The target is a DUF3253 domain-containing protein from a Planctomycetota bacterium.

Target sequence: MEHESASNNDIRDEIFRLLMGMKPGESICPSDVARGFGSKWRQLMTHVREVVTDMARDGAIEVTLRGELIDVEEVDLESIRGPLRIRLAQKPSDSH

Starting nanobody, numbered sequentially along the chain: QVQLVESGGGLVQAGGSLRLSCAASGSIRSIFMMGWYRQAPGKQREVVATSIRGYSPFYADSVKGRFTISRDNDKNTVDLQMNNLKPEDTADYYCRAYVDLPGEERQDYWGQGTQVTVSS

In silico complex, binder last:
Amino acid sequence: MEHESASNNDIRDEIFRLLMGMKPGESICPSDVARGFGSKWRQLMTHVREVVTDMARDGAIEVTLRGELIDVEEVDLESIRGPLRIRLAQKPSDSH
Amino acid sequence: QVQLVESGGGLVQAGGSLRLSCAASGSIRSIFMMGWYRQAPGKQREVVATSIRGYSPFYADSVKGRFTISRDNDKNTVDLQMNNLKPEDTADYYCRAYVDLPGEERQDYWGQGTQVTVSS
Repeated sequence: MEHESASNNDIRDEIFRLLMGMKPGESICPSDVARGFGSKWRQLMTHVREVVTDMARDGAIEVTLRGELIDVEEVDLESIRGPLRIRLAQKPSDSH
Repeated sequence: QVQLVESGGGLVQAGGSLRLSCAASGSIRSIFMMGWYRQAPGKQREVVATSIRGYSPFYADSVKGRFTISRDNDKNTVDLQMNNLKPEDTADYYCRAYVDLPGEERQDYWGQGTQVTVSS
């Protein structure tokens, strides 16, 4: 088990590494991100979802479920059952 | 209505330096991301470095410590300072920008590319 092997910055960088190699409308799942940190990636899933939530709040990425955009200000990603997808944000950011 | 124009490519000896520049023209509200990608003959296009609003720059592992991306939001330019160049850096370099336009959804633009050749 890797102890604290991934920081918030490390996870964010991995998200961008994956997404920046893709077309803007293409997506990844949170487990694709966690797998970049080793064979015990399942232990990182909560941390990955937290970073994803923060990045979505910042307007950098969008999270979808079955093609439907998730508003992370109203929905806790940990409460969602189903295949989440992450993509570069396609809507203009309105972060104050 | 946005055009990206790259400049600064050329032929350089290994160990040398080049500075690439990309200018975005048009009616732009803000730039979410500007970055540099490259494609060597027979290979897939790959990310080199990106500047994303609100975040530290991202660099591919192969260029970390040698390349530096910088962005000027007043001029809508992104530059790539490439130091200690190696023959494997030889490629067509492309500028990409993901841009907020007035009254429109965010748009993705690519430049035409500029050739960098590093001779040994």

All structures and effects on binding described here were computed, and none was measured.

As far as binding the target goes, Tyr98Trp was predicted to be highly detrimental. In the parent sequence, this CDR3 tyrosine lay against the target's Pro24 and Leu88, but the mutant could not be placed reliably. The larger tryptophan ring may not have fitted between them.

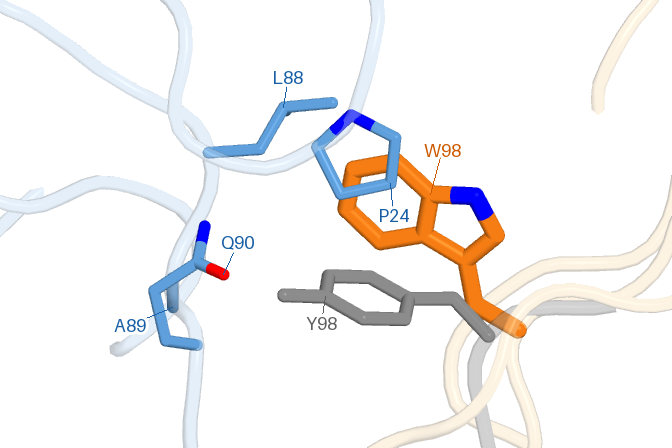
Tyr98Trp near target Pro24 and Leu88, with the old side chain gray, the new one orange and target residues blue. Only one of the repeated predictions is pictured each time, with dashes for its possible hydrogen bonds; a bond that most other predictions lack is treated as absent in the text.

With Phe32Ile and Tyr98Leu included, the binder was expected to fall far short of the parent sequence. Phe32 in CDR1 had rested on the target's Ala60, and Tyr98 on Pro24 and Leu88. Both flat rings became branched aliphatic groups, so hydrophobicity alone seemed insufficient in at least one place.

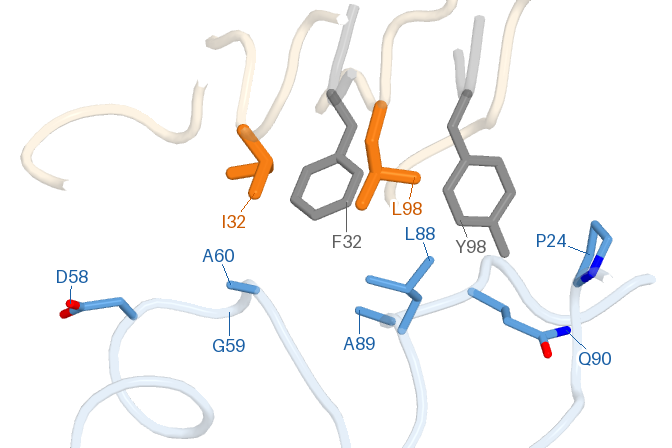
Phe32Ile and Tyr98Leu near target Pro24, Ala60 and Leu88.

It seemed that Asp100Gly left predicted affinity much lower. This CDR3 aspartate had no consistent target contact, so the contacts do not explain the loss. It may have helped shape the loop.

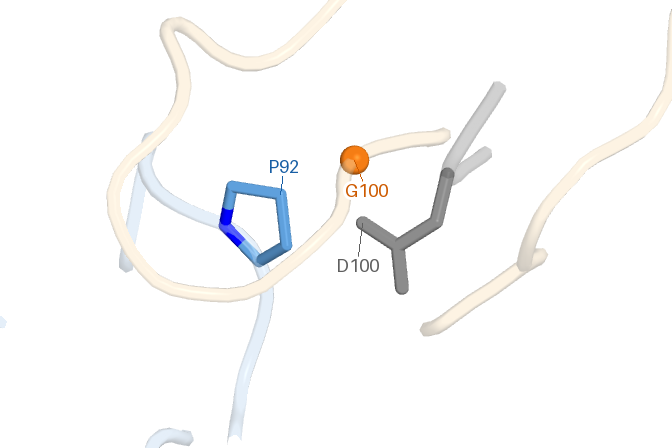
Asp100Gly, overlaid on the earlier design's pose, near target Pro92.

Under Arg53Glu and Glu105Asp, modelled affinity moved downward. Arg53 in CDR2 had no lasting contact, and Glu105 in CDR3 only grazed the target's Gln90 and Pro92. Either the charge reversal or the shorter acid could have been responsible.

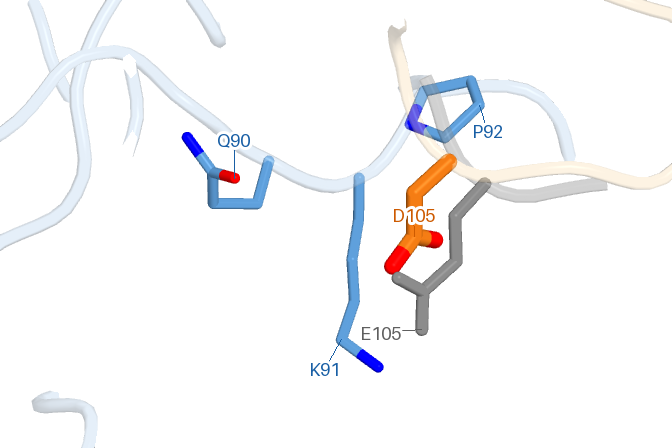
Glu105Asp near target Gln90, Lys91 and Pro92.

For binding, Ser56Pro with Glu104Gly was predicted to be beneficial. Neither original residue had engaged the target consistently. Now Pro56 in CDR2 brushed the target's Arg12, Gly104 in CDR3 brushed Pro92, and the binder's Tyr55 settled against target Asp58. Proline restricts a backbone and glycine frees it, so either might have improved how the loops sat. This mutant became the parent sequence.

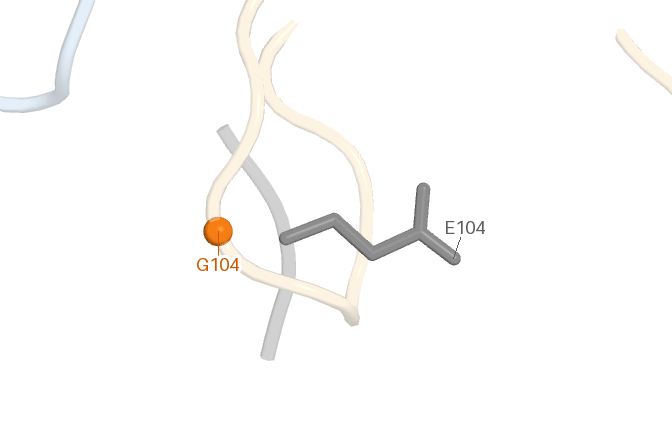
Glu104Gly, with no target residue close enough to draw.

As long as it carried Tyr55Pro, Arg96Tyr and Asp108Asn, the binder was expected to badly underperform the parent sequence. Tyr55 in CDR2 had covered the target's Arg12, Phe16, Asp58 and Ala60, hydrogen-bonding to Asp58. In CDR3, Arg96 had hydrogen-bonded to the backbone of target Met20 and Met22, while Asp108 touched Pro24. With so much disturbed, no single substitution could be blamed.

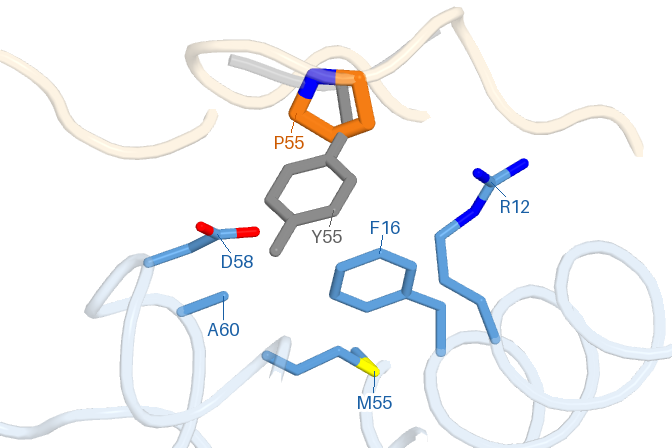
Tyr55Pro, overlaid on the earlier design's pose, near target Arg12, Phe16, Asp58 and Ala60.

Ile52Phe and Arg106Thr appeared to leave computed affinity far lower. Ile52 in CDR2 had nestled against the target's Phe16 and Met20, while Arg106 in CDR3 hydrogen-bonded to the Ala89 backbone and leaned on Gln90. Crowding at the first site or lost reach at the second were both plausible.

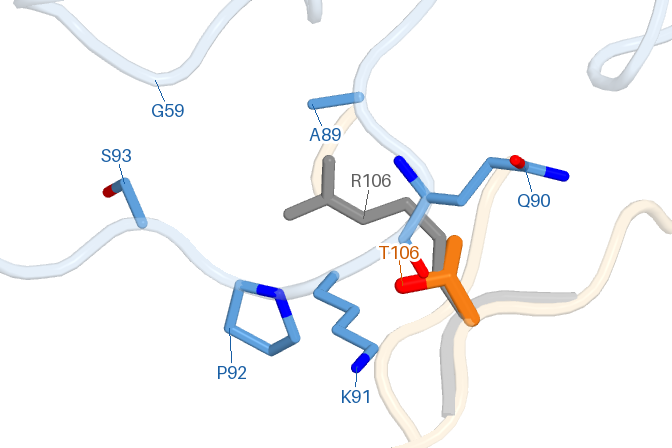
Arg106Thr, overlaid on the earlier design's pose, near target Ala89 and Gln90.

Under Arg96Leu and Arg106Lys, predicted affinity dropped steeply. Both arginines had donated hydrogen bonds to the target's backbone. Leucine's side chain cannot do this, and lysine keeps the charge without arginine's broad, flat end. The mutant had no dependable binding geometry to show which mattered.

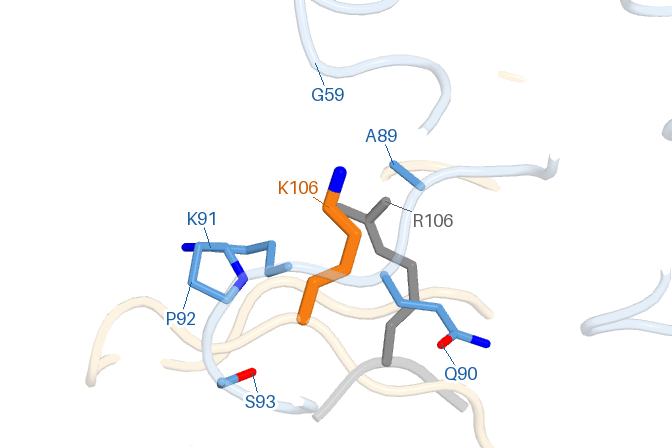
Arg106Lys near target Ala89 and Gln90.

In terms of binding, Arg29Val with Asp100Val was predicted to be very harmful. Arg29 in CDR1 only skimmed the target's Pro92, against which Asp100 now rested. Another loss involving Asp100 hinted that the aspartate mattered, though Arg29Val could have contributed.

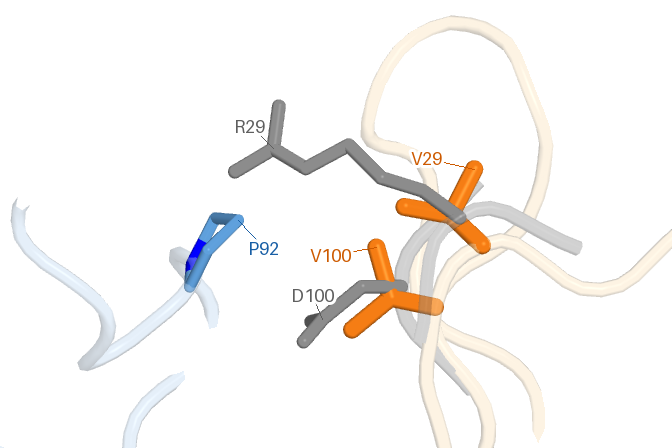
Arg29Val and Asp100Val near target Pro92.

With Arg106Thr alone, the binder was expected to trail the parent sequence by a wide margin. Short, branched threonine probably could not cover the target's Ala89 and Gln90 as arginine had. This could account for the earlier paired loss, leaving the effect of Ile52Phe unknown.

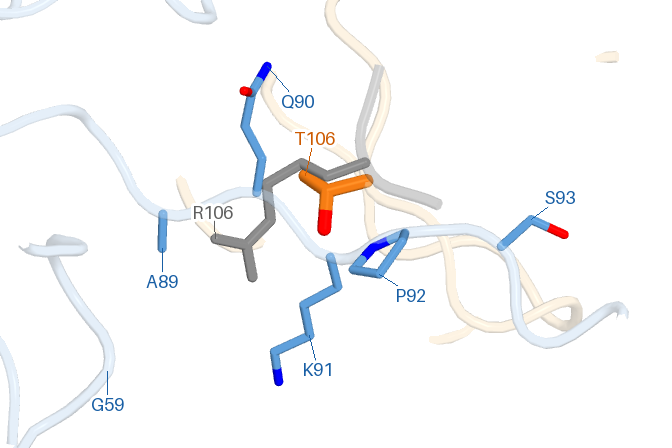
Arg106Thr near target Ala89, Gln90 and Pro92.

It seemed that Tyr98Leu and Asp100Val left modelled affinity much lower. They replaced the ring against target Pro24 and Leu88 and the acid against Pro92, and no convincing complex emerged. Both had appeared in poor mutants before, but neither was tested alone.

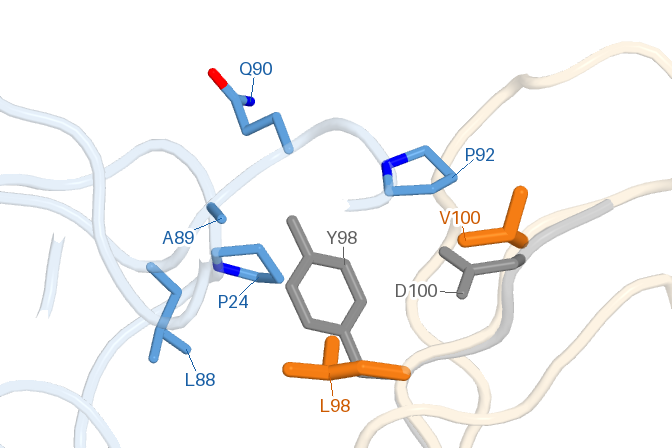
Tyr98Leu and Asp100Val, overlaid on the earlier design's pose, near target Pro24, Leu88 and Pro92.

Under Glu105Gly, computed affinity declined. The glutamate had no persistent contact in this parent, and glycine just reached the target's Gln90. These contacts do not explain the decline.

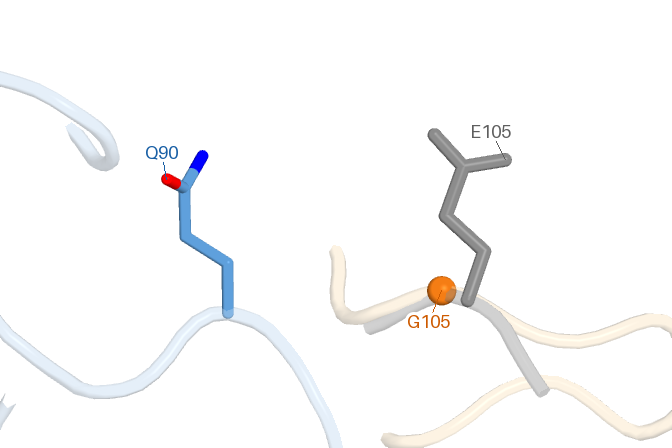
Glu105Gly near target Gln90.

As far as binding goes, Phe58Leu with Glu105Gly was predicted to be favorable. Phe58 in CDR2 had lain on the target's Arg17, whereas leucine met Asp13 and Phe16 on the same helix. Gly105 grazed target Pro92, and the framework's Val47 gained contact with target Met20. Since Glu105Gly alone had hurt, the gain pointed to Phe58Leu, whose smaller side chain perhaps let the helix sit closer. Both substitutions were carried forward.

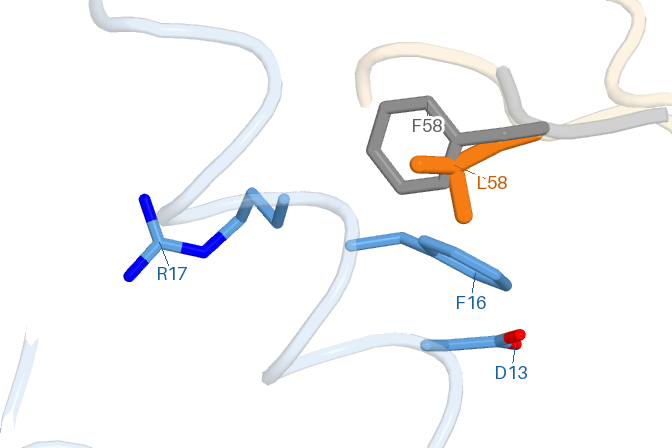
Phe58Leu near target Asp13, Phe16 and Arg17.

With Thr50Met, Ile52Thr and Tyr55Met included, the binder was expected to do far worse than the parent sequence. In CDR2, Thr50 had lightly touched the target's Met20, Ile52 had met Phe16 and Met20, and Tyr55 had hydrogen-bonded to Asp58. Extra bulk, lost hydrophobic surface or the missing tyrosine ring and hydroxyl could each have contributed.

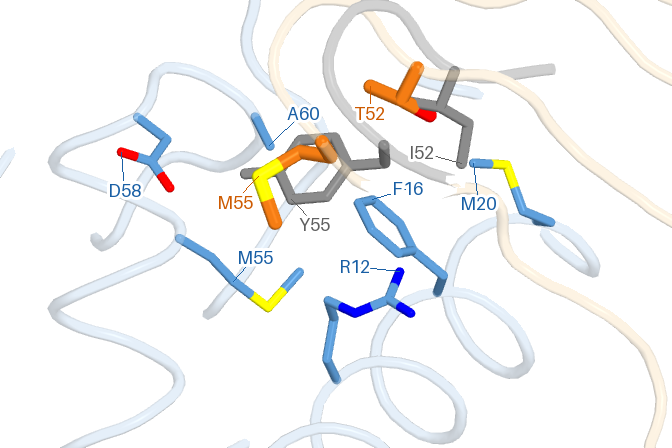
Ile52Thr and Tyr55Met near target Phe16, Met20 and Asp58.

Met33Phe appeared to leave predicted affinity higher. The CDR1 methionine had contacted the target's Met20, and phenylalanine kept that contact while also reaching Leu88. A broad, rigid ring likely filled this hydrophobic space better than a flexible chain. The mutant became the parent sequence.

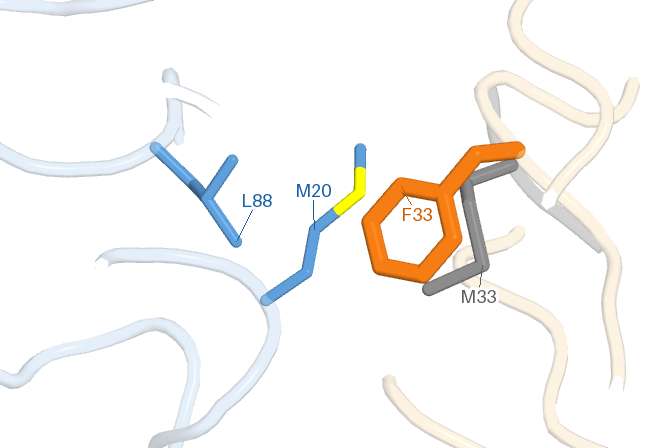
Met33Phe near target Met20 and Leu88.

Under Arg53Glu, Gly54Asn and Pro102Arg, modelled affinity hardly moved, and the parent sequence was retained. None of these CDR2 and CDR3 positions held a stable target contact before or after, which may explain why even charge changes were tolerated.

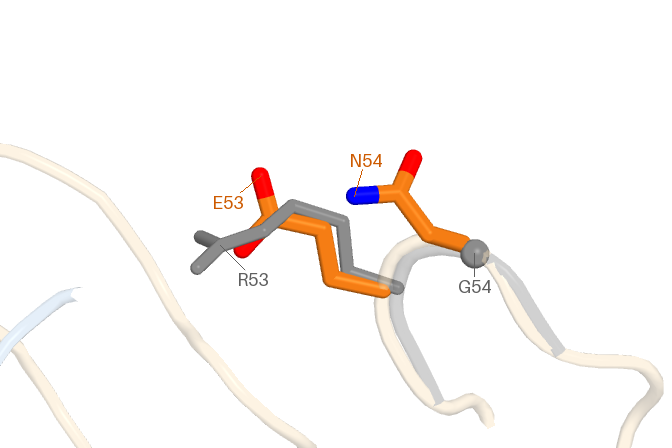
Arg53Glu and Gly54Asn, with no target residue close enough to draw.

For binding, Arg53Glu with Leu101Val was predicted to be about neutral, and neither was kept. Position 101 in CDR3, like 53, had no regular contact with either side chain. The repeated tolerance of Arg53Glu cast suspicion on Glu105Asp for the earlier loss, although the parent had since changed.

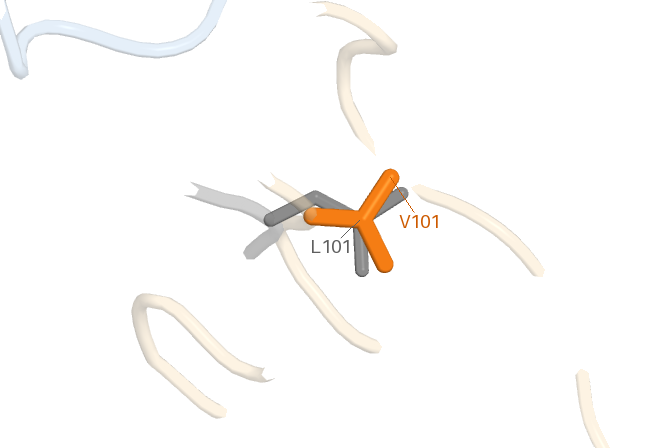
Leu101Val, with no target residue close enough to draw.

As long as Tyr55Arg and Tyr98Gln were present, the binder was expected to lag far behind the parent sequence. Tyr55 had spanned the target's Arg12, Phe16, Asp58 and Ala60. Tyr98, besides touching target Pro24 and Leu88, now hydrogen-bonded to the Ala89 backbone. The flexible, polar replacements can form hydrogen bonds but probably could not reproduce the packing of the rings.

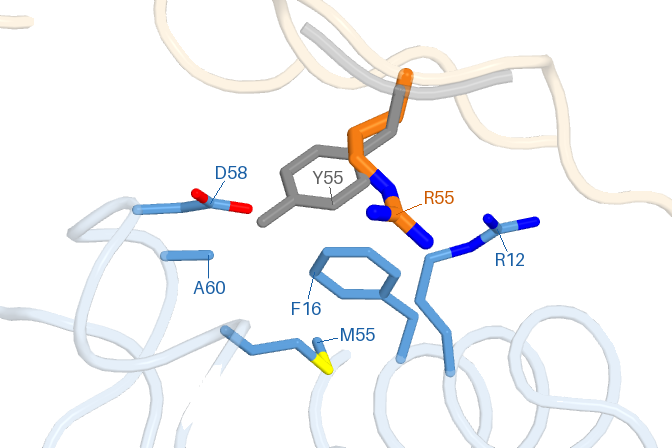
Tyr55Arg, overlaid on the earlier design's pose, near target Arg12, Phe16 and Asp58.

It seemed that Gly54Asn, Leu101Val and Arg106Phe left computed affinity higher, and all were kept. Positions 54 and 101 still made no consistent contact. Phe106 gave up arginine's hydrogen bond to target Ala89 but lay along Ala89, Gln90, Lys91 and Pro92, preserving a backbone-to-backbone hydrogen bond with Gln90. The other substitutions had appeared in neutral mutants, making Arg106Phe the likeliest contributor, though it was never isolated. A large, flat group may matter more here than charge.

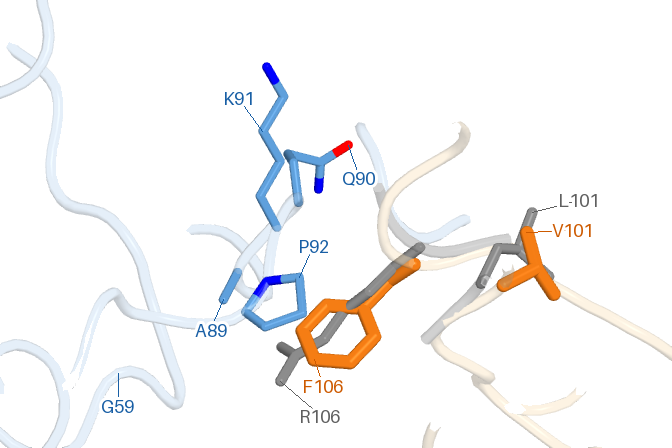
Arg106Phe and Leu101Val, with target Ala89, Gln90, Lys91 and Pro92.

This last mutant was the best overall, with a confidently modelled interface and predicted binding far better than at the start. It carried Met33Phe, Gly54Asn, Ser56Pro, Phe58Leu, Leu101Val, Glu104Gly, Glu105Gly and Arg106Phe.

Final sequence: QVQLVESGGGLVQAGGSLRLSCAASGSIRSIFFMGWYRQAPGKQREVVATSIRNYPPLYADSVKGRFTISRDNDKNTVDLQMNNLKPEDTADYYCRAYVDVPGGGFQDYWGQGTQVTVSS

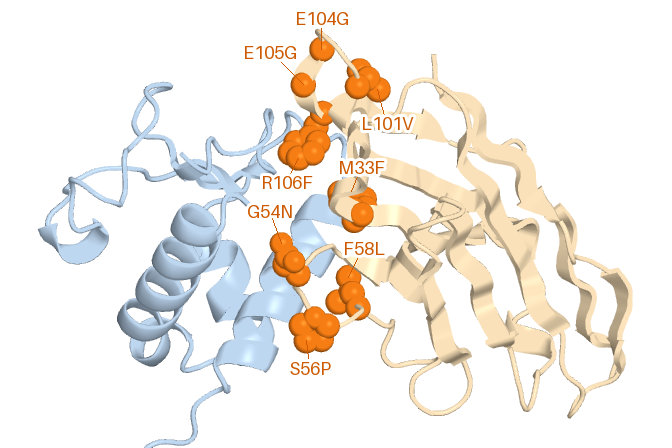
The final complex, with the target pale blue, the binder pale orange and side chains that differ from the start as orange spheres.

The predictions favored hydrophobic cover for the target's Phe16, Met20 and Leu88, supplied by the binder's Phe33, Ile52 and Leu58 with support from Tyr37, Val47 and Thr50. They also favored keeping hydrogen-bond donors in place: Tyr37 and Arg96 for the backbone around target Met20, Tyr55 for Asp58, and Tyr98 for the Ala89 backbone. Much of the evidence for these came from contacts or combined substitutions. Along target Ala89 to Pro92, a large, flat side chain at binder position 106 did best.

The changes to avoid, by these predictions, were tryptophan at 98, threonine at 106 and glycine at 100. Every mutant that replaced Tyr55, Arg96, Tyr98 or Asp100 fared much worse, whereas binder positions 53, 54, 101 and 102 appeared to have room for variation.